Designing a minibinder against Cas3

The target is the CRISPR-associated endonuclease Cas3 from Rhodocyclales, or possibly one domain of it: MAERALAMGQGQALVHAPILALGGLIHDAGKADDYRYDPVTRHYRLSARGSLIGHRDTLQQWIAAAMAMHRVNLPETQYLGFIHALTAAKGAPPWLGLREPRSLEATILSMADRLSGEVDLYGQLAPETAGFGRYHPQLRGRAFVVGAEAGEGGASG

The starting binder has 85 residues: MSKEERKKERNKELEKEVDKYFDEFSKESDGEESDEQDKKDRDFKKRILRLLYKIVKNNENFDLKLIKQLVKLYIAVYFIIRRHR

Co-folded model of the target and the binder:
């Protein structure tokens, strides 16, 4: 996700590239904590922390702890920009208490996170050949693949 | 100094900061050491360095001091996450 977010922000004068990119990296790390691989079932499952707290709230706690333990000091504007980029979510339900994005970093990260989720979802659910796949509740429909010749797989450098 | 030489020097400085914080925070970690964990740590380090190279490559006007603070924070958070897994 971080790489996608950085690319989406390239050439935008209002974007602080370090906040955008490093915010994306920290977001990816926190999201990885929401899920555990269970080798018995061979599935990922939501961790207790992911279920009861959620990765955004957990990250805020860990960022605060890290800043205190290691005396990381950010000027206030940069701190607010960094935290807002990690905690805002576009279109989140109001009862989650999340703020709507009010910076390009927050907006881009929210969109890049959504896009990364959609890319992963289609990678799991799309048919191997052109046309419609099977119905999936996660899409509320069937994935469609355009493909010219049953997909253009293969190694790339 | 050319643009390419400045970028190379900035990359070297950021590499040193990443190595420094990794060494510092790994010594403070209570986590179990293993070959698998060592590989995960190396992979994480490679990923942060790759992203930093892209930032330096594509951006000429940034605050290096701020980037160092954000990198320190990110690595600190990584070891906190590692402890809680």
């Amino acid at each position: 996700m971080a790489e996608r977010a950085l690319a989406m922000g390239q050439g935008q004068a209002l974007v602080h590239a370090p906040i955008l990119a490093l915010g994306g990296l920290i977001h990816d790390a926190g999201k990885a904590d929401d899920y555990r691989y269970d080798p018995v079932t061979r599935h990922y499952r939501l961790s207790a922390r992911g279920s009861l707290i959620g990765h955004r709230d957990t990250l805020q706690q860990w960022i605060a702890a890290a800043m205190a333990m290691h005396r990381v000091n950010l000027p206030e504007t940069q701190y607010l920009g960094f935290i807002h980029a990690l905690t805002a979510a576009k279109g989140a339900p109001p009862w989650l208490g999340l703020r709507e994005p009010r910076s390009l970093e927050a907006t881009i990260l929210s969109m890049a996170d959504r896009l990364s989720g959609e890319v992963d979802l289609y990678g799991q659910l799309a048919p191997e050949t052109a046309g419609f796949g099977r119905y999936h509740p996660q899409l509320r429909g069937r994935a469609f693949v355009v493909g010219a010749e049953a997909g253009e797989g293969g190694a790339s450098g | 100094m050319s643009k390419e030489e400045r970028k190379k020097e900035r990359n070297k400085e950021l590499e040193k900061e990443v190595d420094k914080y990794f060494d510092e925070f790994s010594k403070e970690s209570d986590g179990e050491e293993s070959d698998e964990q060592d590989k995960k740590d190396r992979d994480f380090k490679k990923r942060i360095l790759r992203l930093l190279y892209k930032i330096v490559k594509n951006n000429e006007n940034f605050d290096l001091k701020l980037i160092k603070q954000l990198v320190k924070l990110y690595i600190a958070v990584y070891f906190i996450i590692r402890r809680h897994r």

The site is a mostly helical, hydrophobic surface with polar edges. Binder helix 2 lies against target E3, L6, A21 and L25. Helix 3 runs from target H16 and Q78, across P18, L22, I63 and F82, to A29 and W62, while helix 1 touches target H70. All structures and effects on binding described here are a model's predictions, presumably reasonable but never measured.

The first variant carries K72T, L73T and V77L, and per the model it probably lowers affinity for the target greatly. In the starting binder, K72 hydrogen bonds to the backbone of target H70, L73 rests against target I63, M67 and F82, and V77 also meets target I63. The variant cannot be placed reliably. Threonine may be too small and polar for position 73, but the three mutations cannot be judged separately.

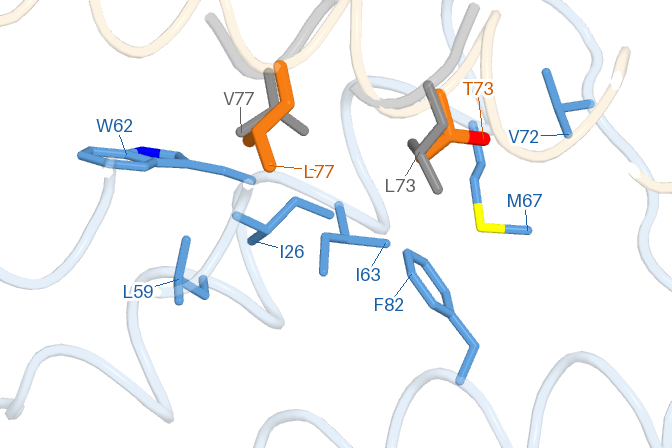
V77L and L73T near target I63, M67 and F82, with old side chains gray, new ones orange and target residues blue. Each close-up shows one of several predicted models, with close polar atoms joined by dashes; the description keeps to bonds found in a majority of the models.

The I48M, I81V form of the binder is predicted to grip the target about as tightly as the starting design, which is kept. Methionine 48 only grazes target L25, where isoleucine sat more closely, and valine 81 still reaches target A29 and W62. Neither position appears to need isoleucine in particular.

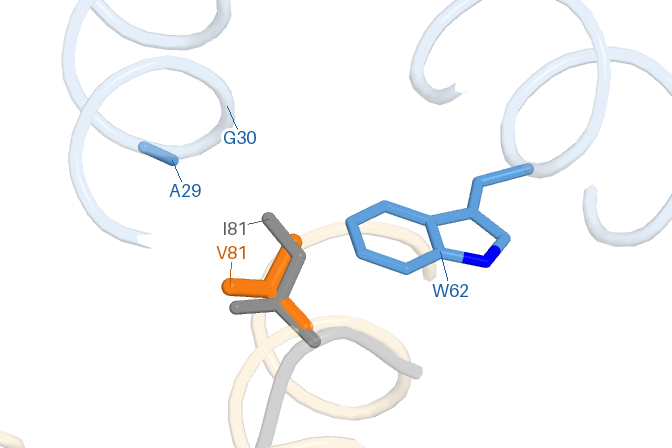
I81V beside target A29, G30 and W62.

With I48R, K54E and K72D, the modelled interaction loses a great deal of strength against the starting design. The original side chains meet target L25, L6 and H70, respectively, and the new contacts are too uncertain to describe. Plausible costs include a charge placed against target L25 and an acid brought near target E3.

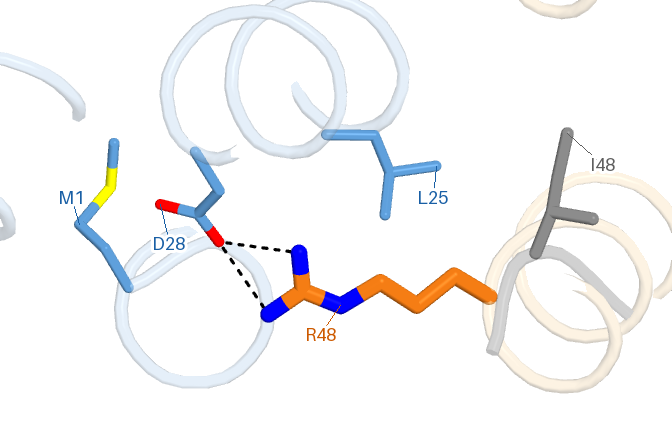
I48R near target M1, L25 and D28.

There is reason to expect that L51V with A76G makes binding stronger. Valine 51 keeps leucine's contacts with target A21 and L25 but withdraws from target E3, whose salt bridge passes from binder R47 to K54. Glycine 76 loosens the contact with target H70, while binder I80 gains target A65. Smaller residues may let the helices settle more comfortably. Both mutations are carried forward.

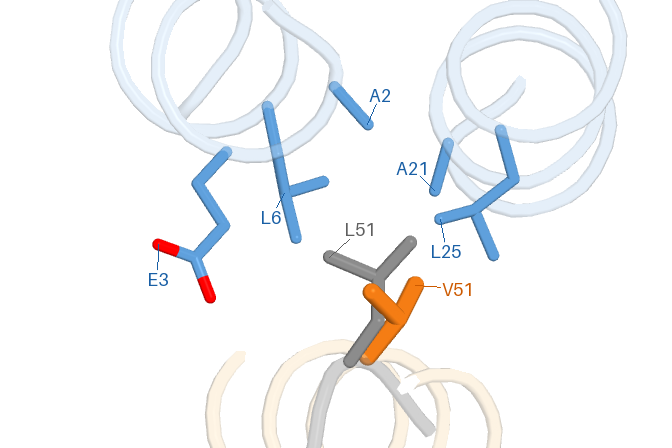
L51V among target E3, A21 and L25.

Per the model, R47I, L70M and I80V together probably lower affinity sharply from the best design so far. Binder L70 nestles among target P18, I19, L22, L74 and F82, and methionine there loses target L74. Valine 80 gives up target A65 and M69, and isoleucine 47 scarcely reaches target L25. Thinner packing in several places may add up.

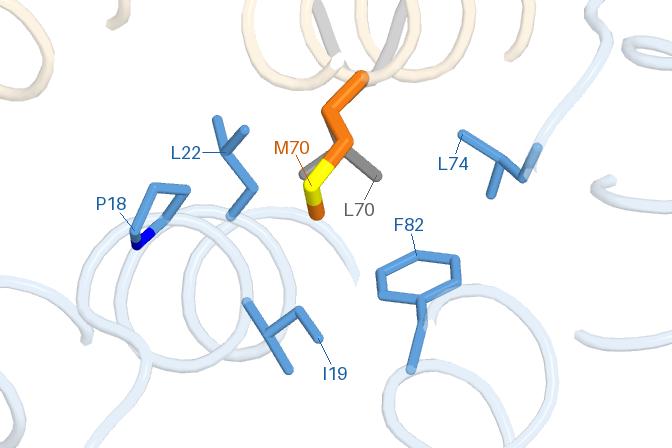
L70M among target P18, I19, L22, L74 and F82.

The N59Y, L66I, I81M form is predicted to grip the target more tightly. In the binder loop after helix 2, N59 only brushes target A17. Tyrosine lies against target L6, G9, Q10 and A17 and hydrogen bonds to the backbone of L6, G9 and Q10. Isoleucine 66 trades target H16 for P75, and methionine 81 retains target A29 and W62. The tyrosine, offering both a ring and a hydroxyl, seems the likeliest contributor, though it is not tested alone. This becomes the best design so far.

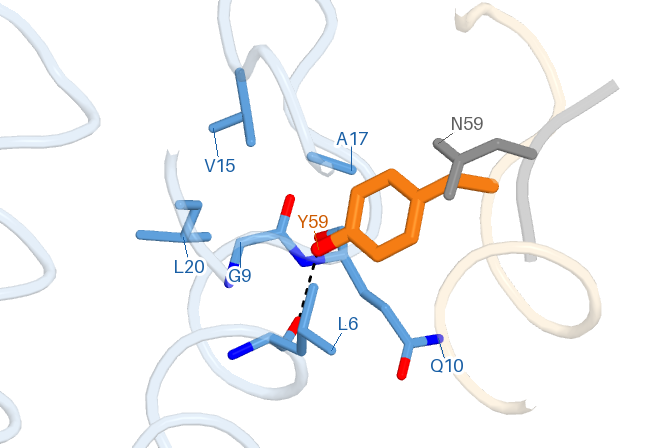
N59Y beside target L6, G9, Q10 and A17.

The computed interaction of the F25W, M81K variant loses strength against the best design so far. Tryptophan 25 stays on target H70 and adds a hydrogen bond to it. Lysine 81 keeps target W62 and reaches D33, but exchanges packing against target A29 for a bond to its backbone. New hydrogen bonds need not help, perhaps because polar groups must shed water to make them.

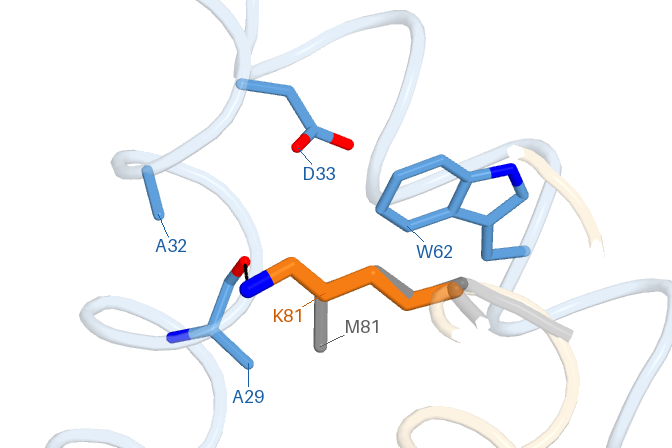
M81K near target A29, D33 and W62.

There is reason to expect that F25Y, R50W, L73M and Y74F together make binding weaker. Tryptophan 50 cannot form arginine's salt bridge to target E3, and binder K54 loses its bridge to that residue too. Positions 25 and 73 keep their partners, while phenylalanine 74 exchanges target L25 for F82. The lost charge pairing is the most visible candidate for the cause.

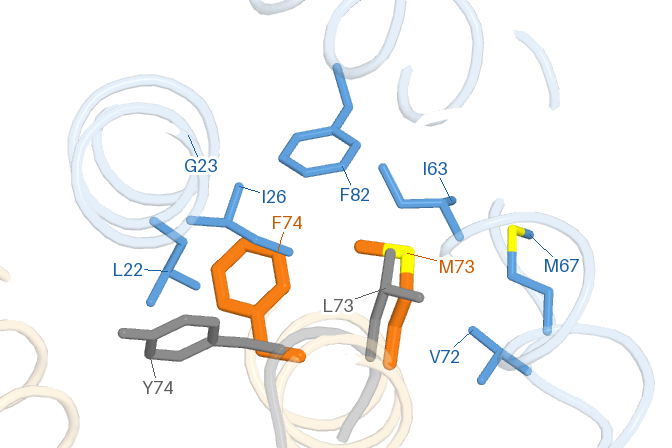
L73M and Y74F among target L22, I26, I63, M67 and F82.

Per the model, combining I55L, L70A and R85Y probably lowers affinity. Of the hydrophobic cluster around binder L70, alanine reaches only target L22. Leucine 55 shifts from target A21 to A17, and tyrosine 85 makes new hydrogen bonds to the backbone of target A32 and D33. Additions at the binder's tip apparently do not make up for a hollow at the centre.

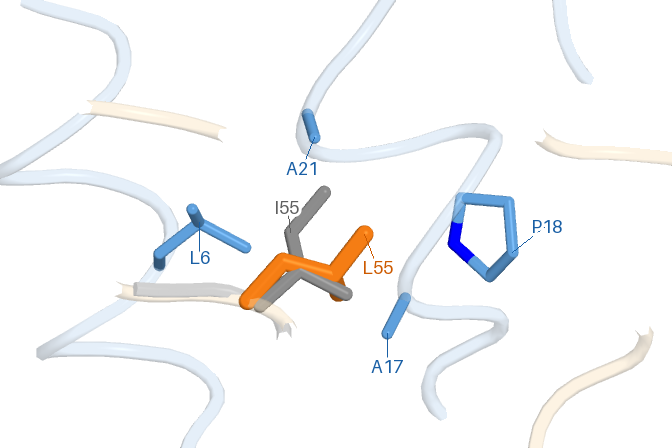
I55L beside target L6, A17, P18 and A21.

The F25A, Q69I, V77M, I80M form is expected to grip the target about as tightly as the best design so far, and is not adopted. Alanine 25 lets go of target H70, and isoleucine 69 replaces a hydrogen bond to the backbone of target N73 with packing against target L74. Methionine 77 adds target I26, while methionine 80 keeps the same neighbours. Either gains offset losses or these positions are fairly permissive.

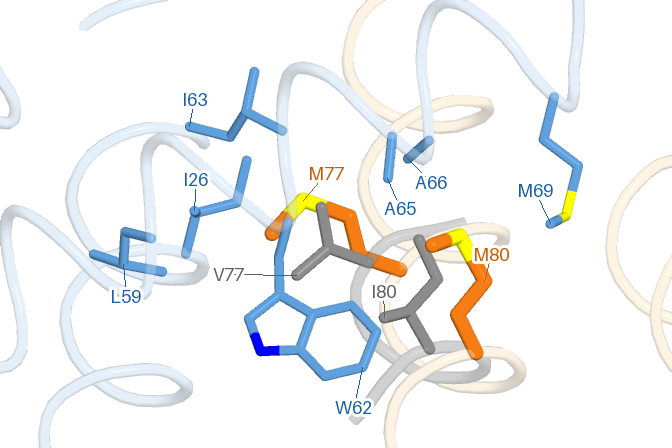
I80M and V77M near target I26, W62, I63 and A66.

With R47Q, V51E, L73V and V77A, the predicted interaction loses much of its strength. Glutamine 47 leaves target L25, and glutamate 51 puts a charge against that same leucine. Valine 73 no longer reaches target M67, and alanine 77 loses target I63 and only skims W62. A charge on a greasy surface and underfilled packing could both contribute.

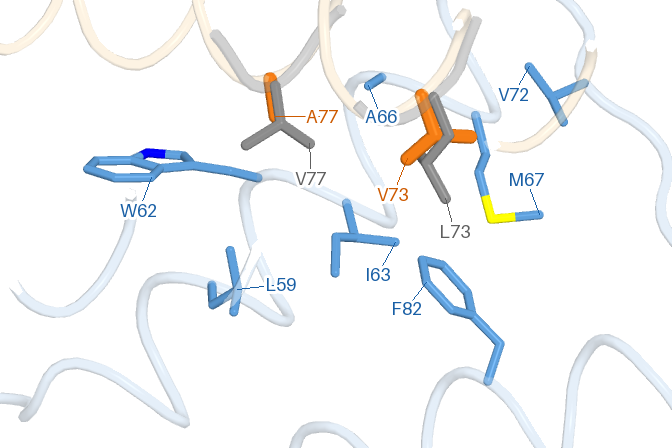
L73V and V77A among target W62, I63, M67 and F82.

There is reason to expect that R47H, K54R, N58S and L70R make binding far weaker. Beforehand, binder R47, K54 and N58 meet target L25, E3 and Q10, respectively, and afterwards no dependable arrangement emerges. The chief suspect is L70R, which would bury a charge among target I19, L22 and F82.

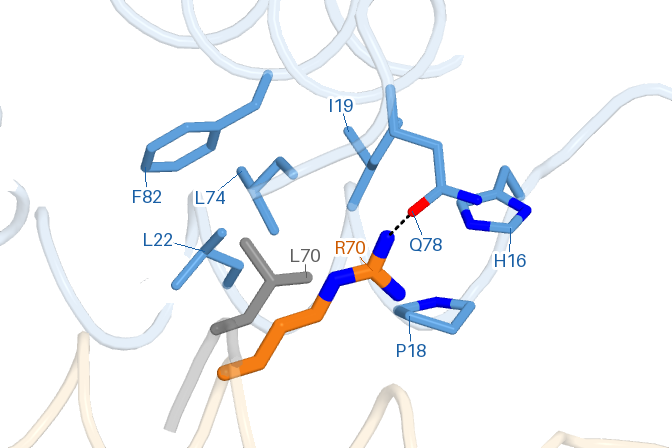
L70R near target P18, I19, L22, L74 and F82.

Per the model, E28H, L73W and M81I probably reduce affinity severely. The binder's position becomes uncertain, so only the old contacts guide us. Binder E28 hardly meets target H70, and isoleucine 81 was accommodated in earlier designs. By elimination, tryptophan may be too bulky for the space binder L73 fills among target I63, M67, V72 and F82.

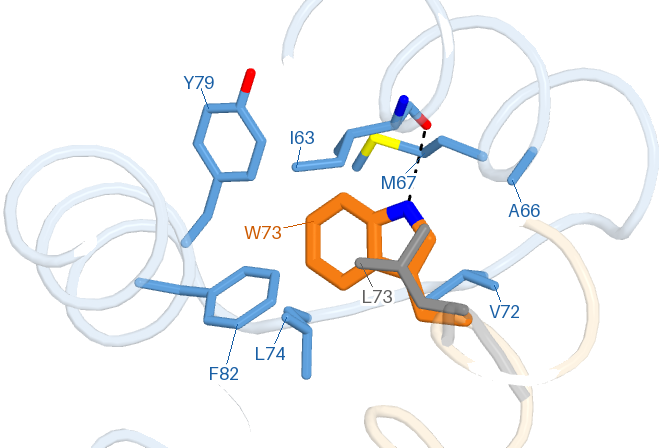
L73W among target I63, M67, V72 and F82.

The I66V, M81Q form is predicted to hold the target about as tightly as the best design so far, which stays unchanged. Valine 66 keeps target Q78 and swaps target P75 for H16. Glutamine 81 preserves methionine's packing against target A29 and W62, and hydrogen bonds to target D33 and the A29 backbone. This edge seems to accept a neutral polar side chain.

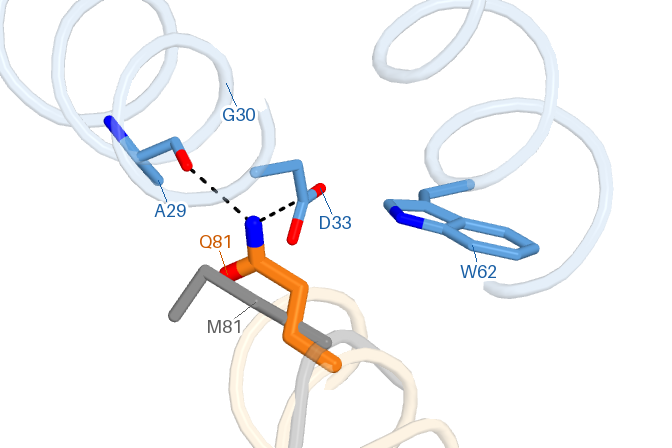
M81Q beside target A29, D33 and W62.

The modelled interaction of the I48L, N58D, I67G, H84N variant gains strength over the best design so far. The mutated residues explain little: positions 48 and 58 remain near target L25 and Q10, glycine 67 eases off target P18, and asparagine 84 eases off target R49 and W62. Elsewhere, binder D63 gains a hydrogen bond to target H16, V51 reaches target A2, and K54 gains target L6 while losing its salt bridge to target E3. The binder may have reseated slightly. All four mutations are carried forward.

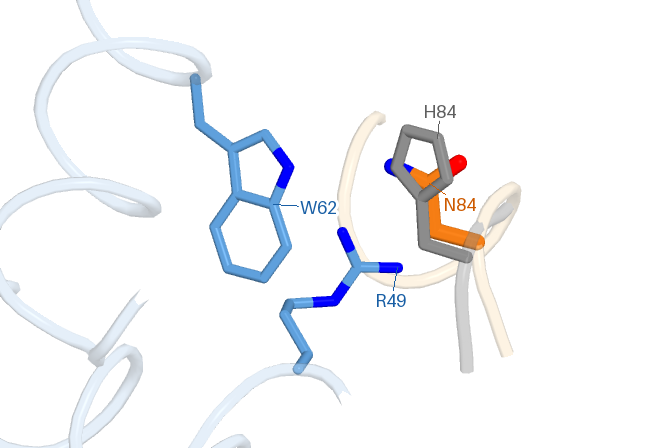
H84N beside target R49 and W62.

There is reason to expect that D58Y, D63T, L70Q and M81G make binding much weaker. They replace residues that meet target Q10, H16, the cluster around L22, and W62, respectively, and the resulting complex cannot be modelled with confidence. A polar amide at position 70 probably suits its hydrophobic surroundings poorly, though replacing the aspartate that bonds to target H16 may also matter.

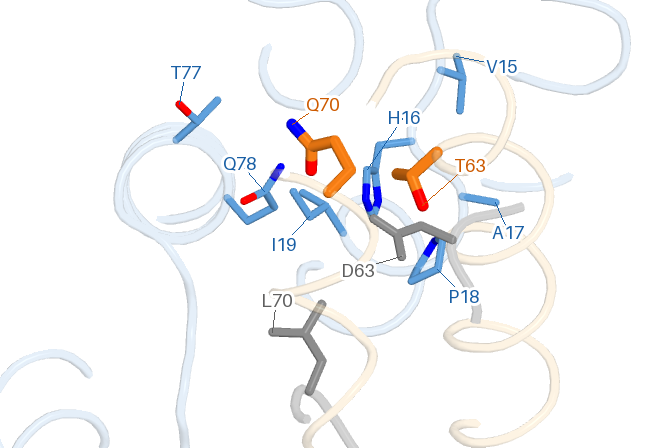
L70Q and D63T, laid onto the earlier design's pose, near target H16, P18, I19 and Q78.

Per the model, F25Y with I55A probably lowers affinity greatly. Tyrosine 25 adds a hydrogen bond to target H70. Alanine 55 keeps target L6 and A17 but loses A21, and its binder neighbours let go too: K54 of target E3 and L6, and D58 of target Q10. Helix 2 seems to lose a support, despite new salt bridges from binder R47 to target E3 and D28.

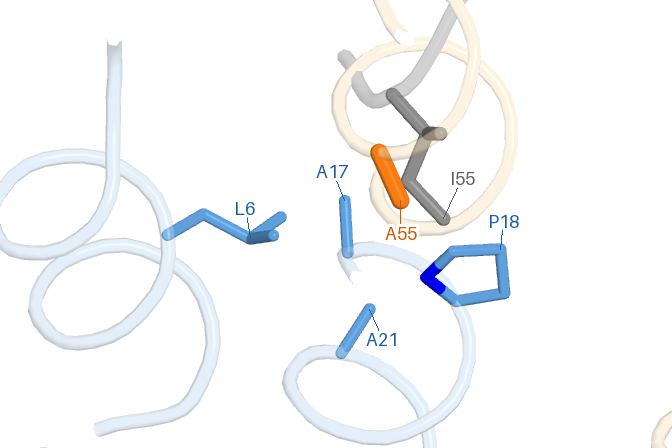
I55A near target L6, A17, P18 and A21.

The I55A, R83A form is predicted to grip the target far less tightly. Alanine 55 only grazes target L6, A17 and A21, which isoleucine covered, and binder K54 again releases target E3 and L6. Binder R83 has only a glancing contact with target M69 to lose. Two large losses sharing I55A suggest that position 55 needs bulk.

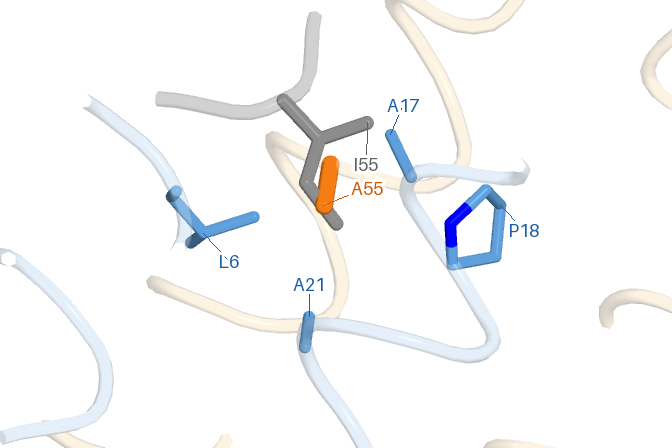
I55A with target L6, A17, P18 and A21 around it.

The best design overall carries I48L, L51V, N58D, N59Y, L66I, I67G, A76G, I81M and H84N. Its interface is modelled with confidence, and it is predicted to bind far better than the starting design.

Its sequence is: MSKEERKKERNKELEKEVDKYFDEFSKESDGEESDEQDKKDRDFKKRLLRVLYKIVKDYENFDLKIGKQLVKLYIGVYFIMRRNR

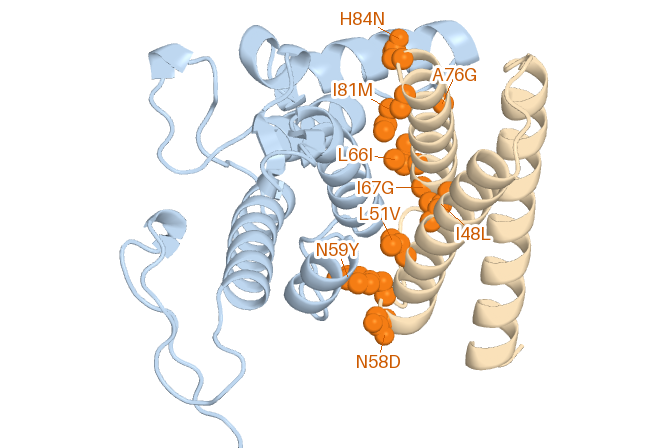
The whole final complex, with the target pale blue, the binder pale orange and side chains that differ from the start as orange spheres.

Against this target, the predictions favor a core of medium-sized aliphatic side chains: binder L70 among target P18, I19, L22, L74 and F82, binder L73 against target I63, M67 and F82, and binder I55 over target L6, A17 and A21. Every variant altering one of these fares worse, even with a conservative replacement, although each also carries other mutations. Binder Y74, V77 and I80 extend this hydrophobic face toward target I26 and W62.

Around the core, the predictions favor a tyrosine at binder position 59 that reaches the backbone of target L6, G9 and Q10, a compact hydrophobic residue at 51, an arginine at 50 to pair with target E3, and an aspartate at 63 to bond with target H16. Glycine is accommodated at binder positions 67 and 76, and positions 25, 48, 66 and 81 allow some variety. What the predictions disfavor is shrinking or overfilling the core, putting charged or polar groups against the hydrophobic surface, and giving up central packing for extra hydrogen bonds at the rim.